# Substitutions at the interface of a minibinder and a GNAT family acetyltransferase

The target is a GNAT family acetyltransferase from Adhaeribacter.

Target sequence: MEINIKKLTVQDSAAVAELTTQLGYQTTGTTTAELISEILDSANHLALVAETGNQVVGWVHAFYAVRLESGRFVEIGGLVVDEKYRGKGIGKILIEAVKQWSRQRQITHLKVRCSTKRLASHQFYLKASFTETKEQKIFGLEL

Starting minibinder sequence: MKRVFIFAEDNTSDDPKPVGVVEFDDDGNIVDMFFPGPVDGGELIPVEADTPEEASAKFLEIRKELQ

Structure prediction before any mutation:
């Protein structure tokens, strides 16, 4: 099974939105297309799709970040592999793409945030050589 | 244009082949990436090279240093 990794574009928005619902989020192709356009306008963001047989079977979004207290890093904002295609190394390939993009930018610190309830994701990142560092509470305010 | 070939760390062949390749533009953006087959567990070793043959030679040197 051949895997091609390509730039995520607005033409992928419907496929990306459908895969994103597998994470438990509600989204639409229209909302996804708008977010893709914003991401593509920034050199600090990486967005890729994984394809096999011209079918989108996964996506990754990562971004360069800087914090005054912890410095520069790349954060994986989202990584999805179609449930039907799990266990075939697609997630590992998407992570490798993030690693290579980060190295080209001289960034060696990678982070990902996962809900404490997503146990399969925890095991995936542990197998990908990530280590658990901390848990955080997230507070929001709607304006 | 820059290429990085991806090898499985546990490849013990005398003529190792990359499991994938990543291509970058001059700004460091990924323009293409191919994996012709599934990638199993184990670590992946990136090797910068212009050709897969050059990459394989470099991987052999890296592997010697890892023992």
């Amino acid at each position: 099974m051949e895997i091609n990794i390509k730039k995520l574009t607005v033409q992928d928005s419907a496929a990306v939105a459908e895969l994103t619902t597998q994470l438990g989020y509600q989204t639409t192709g229209t909302t996804t297309a708008e977010l893709i356009s914003e991401i593509l306008d920034s050199a600090n963001h990486l967005a890729l799709v994984a394809e096999t047989g011209n079918q989108v079977v996964g996506w990754v979004h990562a971004f360069y970040a800087v914090r005054l207290e912890s410095g520069r890093f790349v954060e994986i904002g989202g990584l999805v592999v179609d449930e039907k295609y799990r266990g075939k190394g697609i997630g590992k390939i998407l992570i490798e793409a993030v690693k290579q993009w980060s190295r080209q930018r001289q960034i060696t610190h990678l982070k990902v945030r996962c809900s404490t309830k997503r146990l399969a994701s925890h095991q995936f990142y542990l197998k990908a050589s990530f280590t658990e560092t901390k848990e955080q509470k997230i507070f929001g305010l709607e304006l | 244009m820059k290429r990085v070939f991806i090898f499985a760390e546990d490849n013990t062949s005398d003529d190792p082949k990359p499991v994938g390749v990543v291509e970058f533009d001059d700004d460091g953006n990924i323009v293409d990436m191919f994996f012709p087959g599934p990638v199993d567990g184990g670590e992946l070793i990136p090797v910068e090279a212009d050709t897969p043959e050059e990459a394989s030679a470099k991987f052999l040197e890296i592997r010697k240093e890892l023992q």

All structures and binding changes described here are computed predictions, not laboratory measurements.

## The binder's third strand and its surroundings

In silico, the affinity of the K2R/M33F design falls far below that of the reference, the best design so far and here the starting sequence. In the reference, binder Lys2 hydrogen-bonds to target Gln104. Binder Met33 pairs its backbone with target Ile5 and packs against Ile5, Ile93, Glu96 and Ala97. The variant has no reliable pose. A rigid ring may fit poorly where flexible methionine lies, though Arg2 could also contribute.

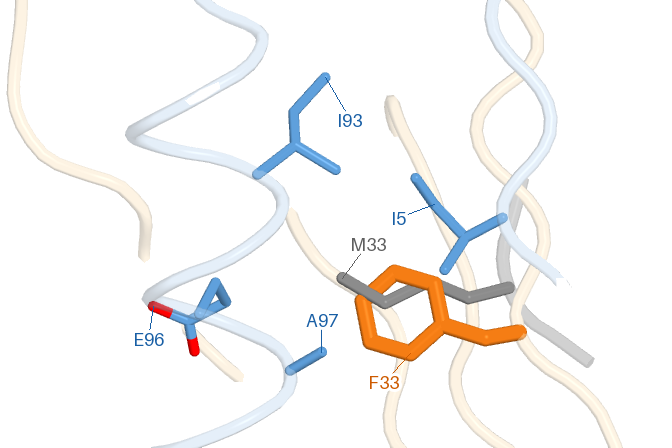
M33F beside target Ile5, Ile93, Glu96 and Ala97, with the old side chain gray, the new one orange and the target's residues blue. Each close-up shows one of several predicted models, with close polar atoms joined by dashes; the text follows the consensus of the predictions, so the two can differ.

D15E/D32S favors binding in the model, and this design becomes the reference. Binder position 15, in a loop, makes no stable target contact as either residue, and position 32 only grazes target Ile5 before and after. The contacts therefore do not explain the gain. Removing a charge beside the paired backbone may help, but neither substitution is tested alone.

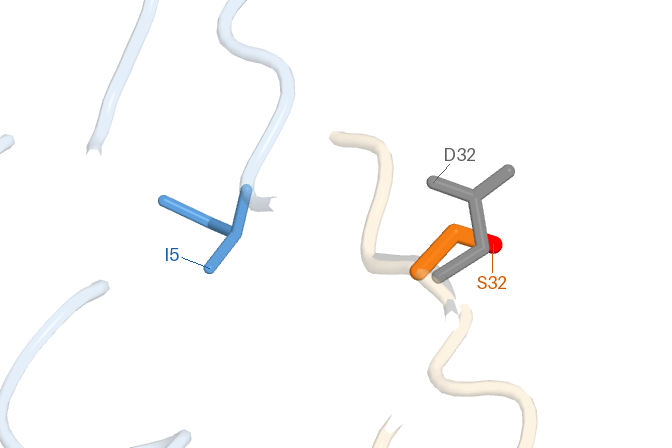
D32S beside target Ile5.

V31F/P46K is predicted to weaken binding greatly. Binder Val31 has no steady target contact, while Pro46, in the fourth strand, lightly touches target Glu96, Gln100 and Arg103. The variant cannot be placed with confidence. Since neither original residue contributes much directly, a disturbance of the binder's own structure is one possible cause.

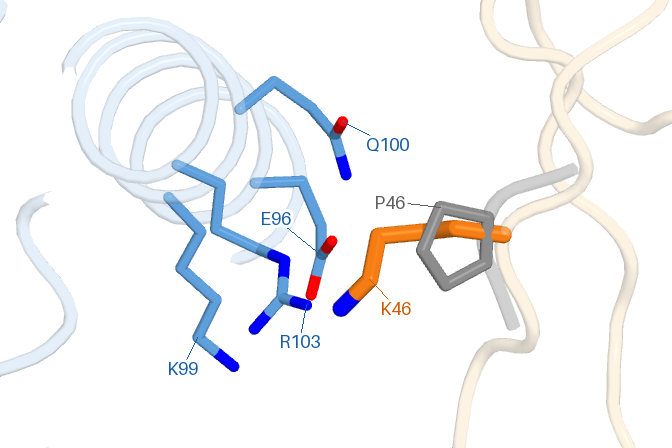
P46K beside target Glu96, Lys99, Gln100 and Arg103.

Applied to the reference, G28A/F34I is predicted to be detrimental. Binder Gly28, in a loop, only brushes target Trp101 and Gln104, whereas Ala28 packs on Gln104 and makes a backbone hydrogen bond to Arg105. In the third strand, Phe34 lies against target Glu2 and Asn4, but Ile34 retains only Glu2. Losing the Asn4 contact may outweigh what the loop gains.

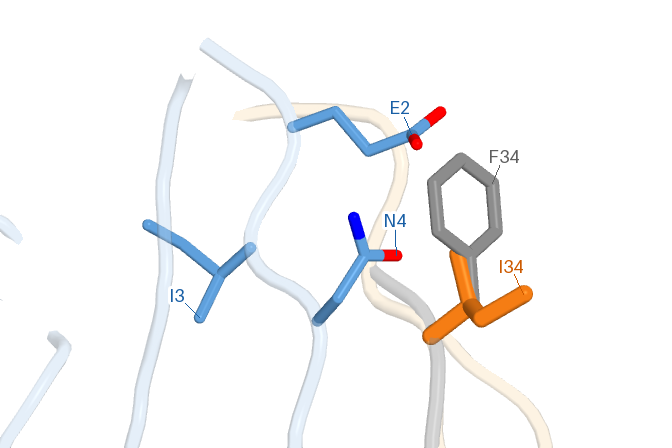
F34I beside target Glu2, Ile3 and Asn4.

The computed affinity of M33K/L44Y declines sharply, and no dependable pose emerges. In the reference, binder Met33 packs on target Ile5, Glu96 and Ala97, and Leu44 rests against target Lys92 and Glu96. Lysine brings a charge into a largely nonpolar site, while tyrosine needs more room than leucine. Either could account for the loss.

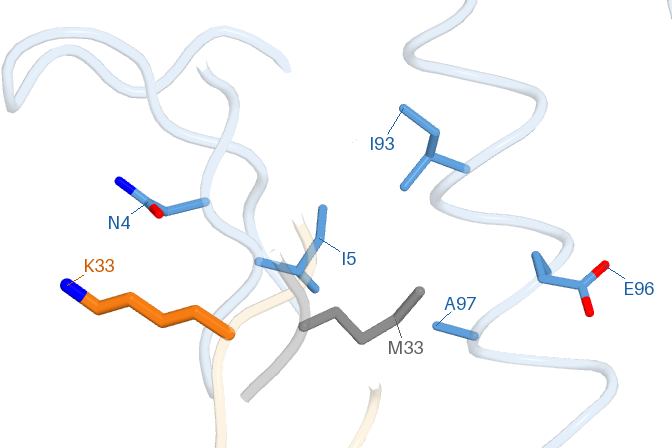
M33K beside target Asn4, Ile5, Ile93, Glu96 and Ala97.

## The face of the target helix

P36V/P46N disfavors binding in the model, although both positions engage the target more closely. Binder Val36 packs on target Glu2, which proline only skims, and Asn46 hydrogen-bonds to target Gln100. Binder Val22 also gains packing on Gln100. However, binder Ile6 leaves target Glu96, and Glu43 loses its hydrogen bond to target Ser129. Replacing the prolines may shift the binder at the expense of more useful contacts.

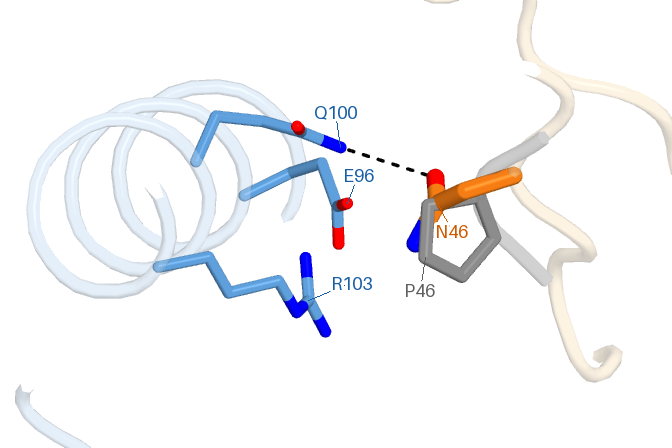
P46N beside target Glu96, Gln100 and Arg103.

I6E/F35L is expected to weaken binding severely, leaving no credible pose. Binder Ile6, in the first strand, normally packs on target Glu96, so glutamate here would bring like charges together. Binder Phe35 pairs its backbone with target Ile3 and packs on Ile93, which the smaller leucine may cover less well. The two effects cannot be separated.

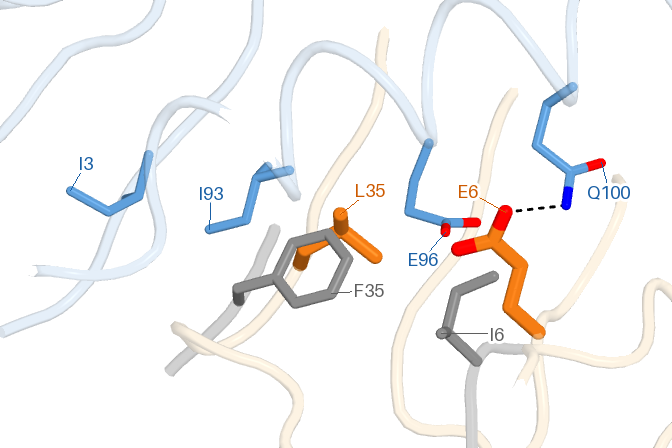
F35L and I6E beside target Ile3, Ile93, Glu96 and Gln100.

M33I/L44F is predicted to be strongly detrimental. Binder Phe44 keeps leucine's contacts with target Lys92 and Glu96. Ile33 packs on target Ile5 and Leu48, but loses the backbone bond to Ile5 and the contacts with Glu96 and Ala97.

Nearby, binder Ile30 trades target Ala97 for Trp101, binder Phe34 leaves target Asn4, and binder Ile6 and Val22 meet target Gln100. This rearrangement suggests that a branched residue at 33 cannot bridge the target's strand and helix as methionine does, although Phe44 may share responsibility.

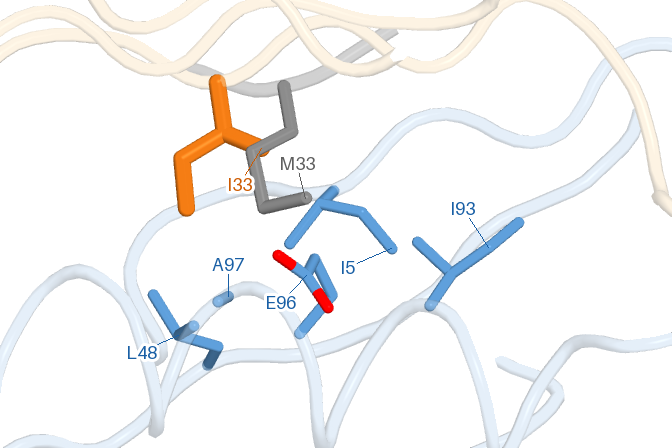
M33I beside target Ile5, Leu48, Ile93, Glu96 and Ala97.

In silico, the affinity of S32F/G41M drops far below the reference. Binder Ser32 sits at the margin of target Ile5, and Gly41 makes a backbone hydrogen bond to target Lys92. With no trustworthy pose, the cause is uncertain. Both substitutions add bulk, and the loop may depend on backbone angles that glycine adopts most easily.

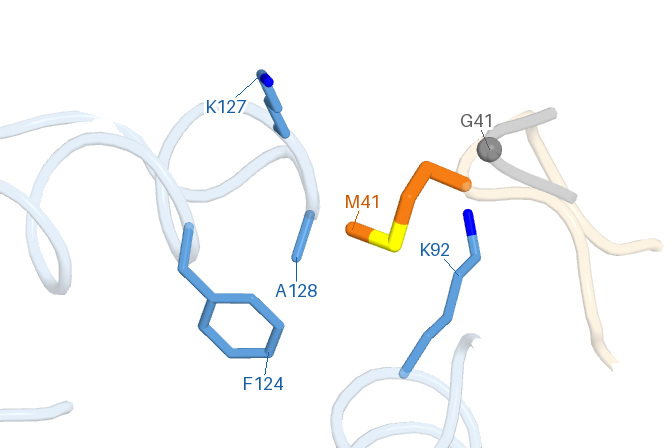
G41M beside target Lys92, Phe124, Lys127 and Ala128.

V4K/M33Y strongly disfavors predicted binding and yields no well-defined complex. Binder Val4, in the first strand, has only a glancing contact with target Gln100, whereas Met33 is closely fitted against target Ile5, Glu96 and Ala97. The result resembles that with Phe33 and is consistent with too little room for a ring, though the charge of Lys4 may also matter.

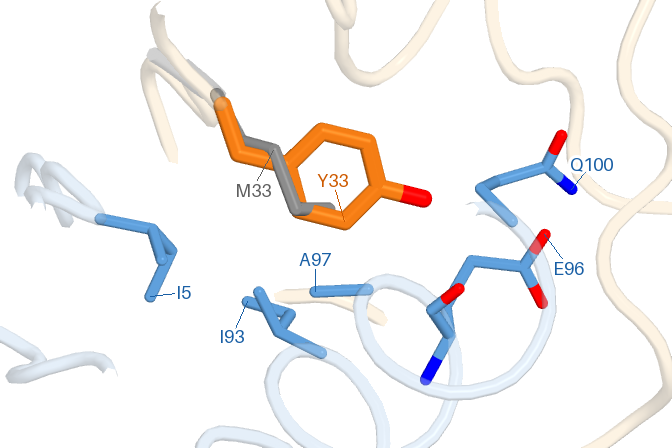
M33Y beside target Ile5, Ile93, Glu96, Ala97 and Gln100.

V31I/F35A greatly weakens modelled binding, and the binder's placement becomes uncertain. The change at binder position 31 is conservative and involves no stable target contact. Alanine at 35 could in principle still pair with target Ile3, but it lacks the ring that covers Ile93. Lost hydrophobic packing is the likelier explanation.

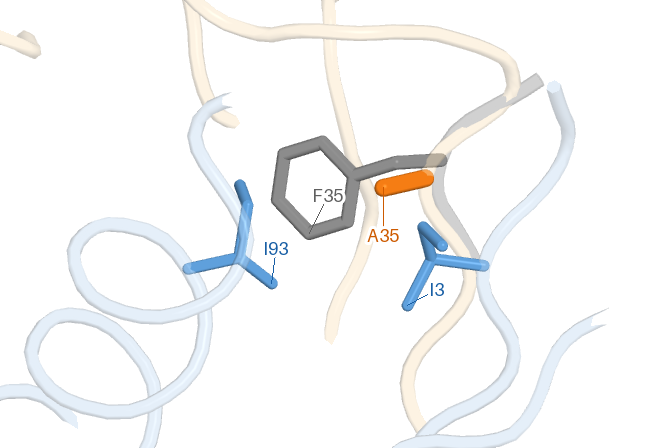
F35A beside target Ile3 and Ile93.

## The loop beside target Lys92 and the fourth strand

Applied to the reference, S32N/G42P is predicted to be highly detrimental. Binder Asn32 gives up serine's faint contact with target Ile5. Pro42 preserves the backbone hydrogen bond that glycine makes to target Lys92, but binder Asp40 loses its own bond to that lysine. Proline may distort the loop, although these modest contact changes do not fully explain so large a decline.

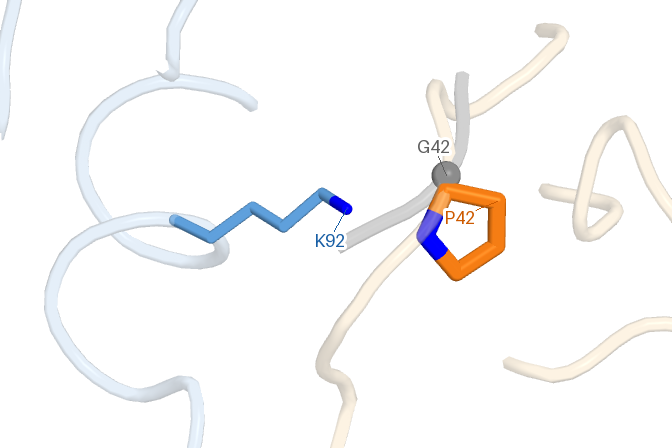
G42P beside target Lys92.

The computed affinity of V22Q/L44D declines steeply, with no convincing pose. Binder Val22, in the second strand, only just reaches target Gln100, while Leu44 packs on target Lys92 and Glu96. Leucine can lie along the carbon segments of these charged side chains. Aspartate offers little such surface and may repel Glu96, and Gln22 could separately unsettle the binder's sheet.

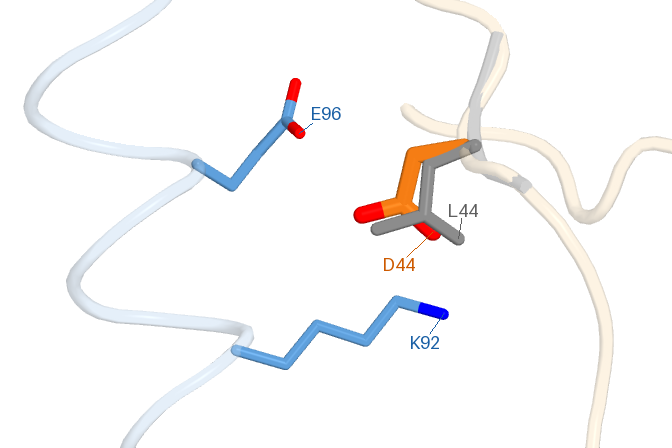
L44D beside target Lys92 and Glu96, with the variant laid onto the earlier design's pose.

V4Y/E43I disfavors binding in the model. Binder Tyr4 makes a hydrogen bond to target Gln104 that valine cannot, and Pro46 settles against target Gln100. In exchange, Ile43 loses glutamate's hydrogen bond to target Ser129 and merely brushes Lys92, while binder Ile6 leaves target Glu96. The Ser129 and Glu96 contacts also disappear with P36V/P46N, which suggests that they matter more than the added bonds.

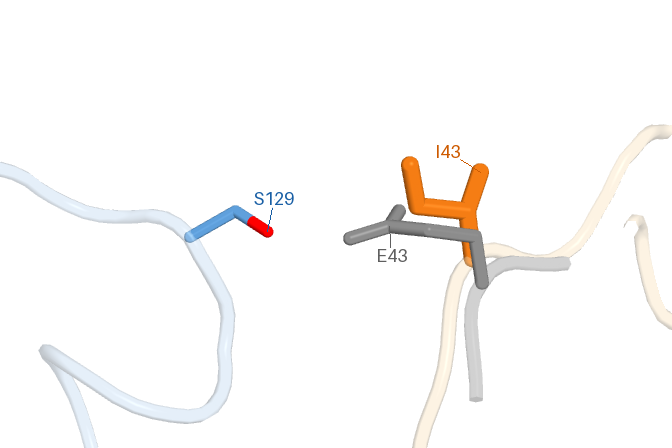
E43I beside target Ser129.

## The paired strands and their flanks

M33V/F35W is predicted to weaken binding. Binder Val33 packs only on target Ile5, and Trp35 on target Ile93 and Glu96. The backbone bonds from these positions to target Ile5 and Ile3 both disappear. Binder Phe34 leaves target Glu2 and Asn4, and Glu43 leaves target Ser129. Binder Val4, Ile6 and Val22 gain packing on target Gln100, which apparently does not compensate for the unpaired strand.

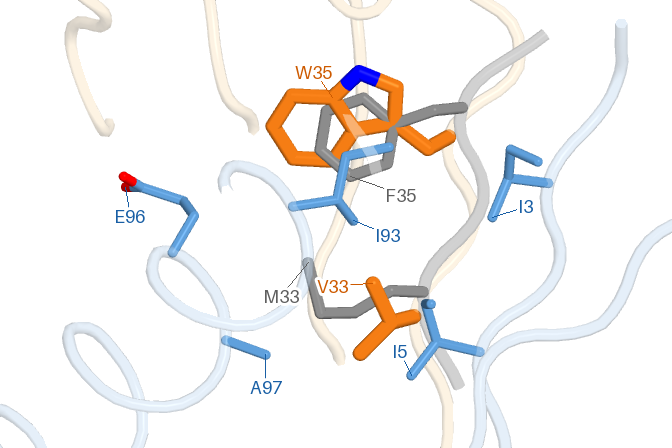
M33V and F35W beside target Ile3, Ile5, Ile93, Glu96 and Ala97.

Applied to the reference, I30V/S32V is expected to be very detrimental, and it gives no reliable pose. Binder Ile30 reaches from a loop to target Ala97, a contact that the shorter valine may miss. Val32 replaces a small polar residue near target Ile5 with a branched nonpolar one. Which change matters more is unresolved.

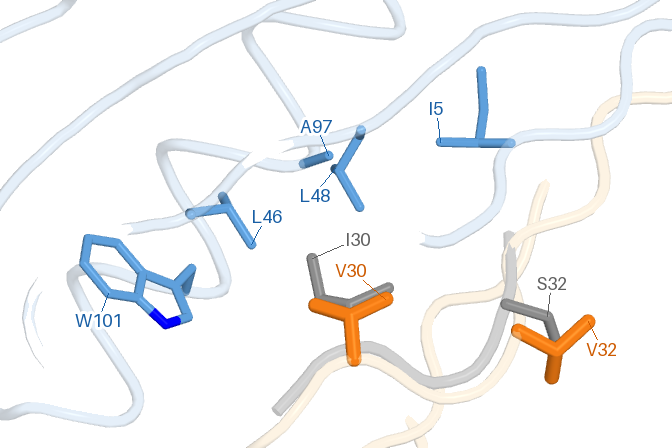
I30V and S32V beside target Ile5, Leu46, Leu48, Ala97 and Trp101.

In silico, the affinity of I6L/F34H improves over the reference, which this design now replaces. Binder Leu6 keeps isoleucine's packing on target Glu96. Where Phe34 only packs on target Glu2 and Asn4, His34 hydrogen-bonds to both and still packs on Glu2.

Elsewhere, binder Ile30 adds contacts with target Leu48 and Trp101, and binder Glu43 forms a salt bridge with target Lys99. A polar ring plausibly suits the polar side of the target strand, but Leu6 may also help seat the binder.

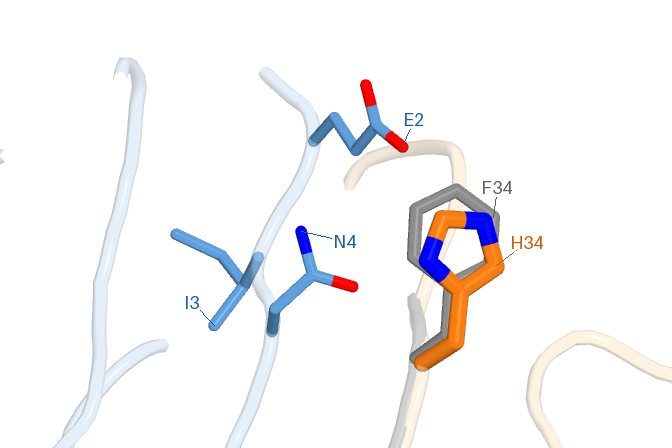
F34H beside target Glu2, Ile3 and Asn4.

V4Q/G41Q disfavors predicted binding relative to the new reference. Binder Gln4, like valine, only skims target Gln100 and Gln104. Gln41 loses glycine's backbone hydrogen bond to target Lys92 and makes only faint contact with Lys92 and Lys127. Binder Asp40 also loses its bond to Lys92, which points to a change in the loop's shape.

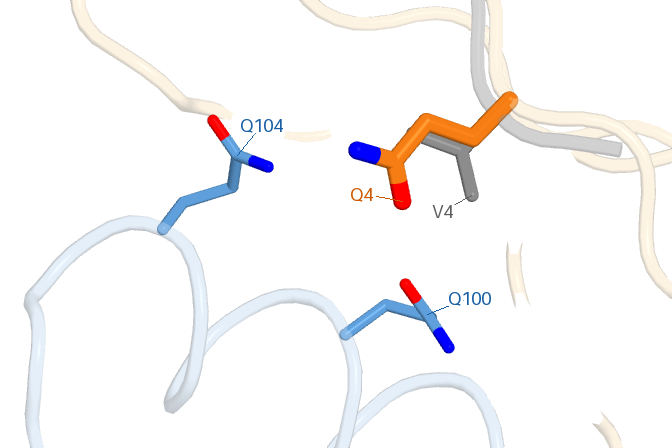
V4Q beside target Gln100 and Gln104.

S32G/F35I is predicted to weaken binding greatly. Binder Gly32 still grazes target Ile5, and Ile35 retains both the backbone bond to target Ile3 and the packing on Ile93. Binder Met33 gains contact with target Ile93, while Glu43 loses its salt bridge to target Lys99. These differences hardly explain the size of the decline. Glycine may loosen the strand, or isoleucine may pack less well than a ring.

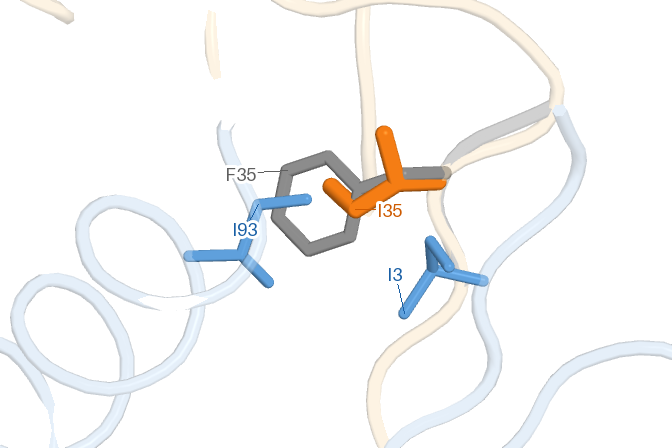
F35I beside target Ile3 and Ile93.

## The interface as a whole

The best design carries I6L/D15E/D32S/F34H. Its predicted binding is far better than that of the starting sequence, and its interface is modelled with confidence.

Final minibinder sequence: MKRVFLFAEDNTSDEPKPVGVVEFDDDGNIVSMHFPGPVDGGELIPVEADTPEEASAKFLEIRKELQ

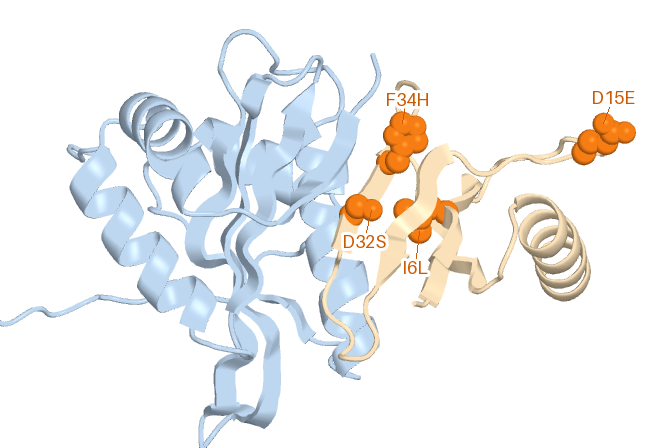
The final complex, with the target pale blue, the binder pale orange and the side chains that differ from the start as orange spheres.

Because the substitutions come in pairs, preferences at single positions remain inferences. The predictions favor a binder strand that pairs with target Ile3 and Ile5. On that strand, binder position 33 suits flexible, unbranched methionine and position 35 suits phenylalanine, both packing toward the target helix. Between them, histidine offers hydrogen bonds to target Glu2 and Asn4. Serine is the favored residue at binder position 32, for reasons the contacts leave open.

Along the helix, the models favor aliphatic side chains: binder Leu6 and Leu44 against target Glu96, and Ile30 against target Leu48, Ala97 and Trp101. Binder Phe24 and Lys2 engage target Gln104. Binder Gly41 and Gly42, with Asp40, present the loop backbone to target Lys92, while acidic Glu43 reaches target Lys99 and Ser129.

The predictions argue against rings, branching or charge at binder position 33, smaller or larger residues at 35, acidic residues facing target Glu96, and replacement of the loop glycines. They also disfavor gaining peripheral contacts at the cost of the strand pairing or the loop's hydrogen bonds.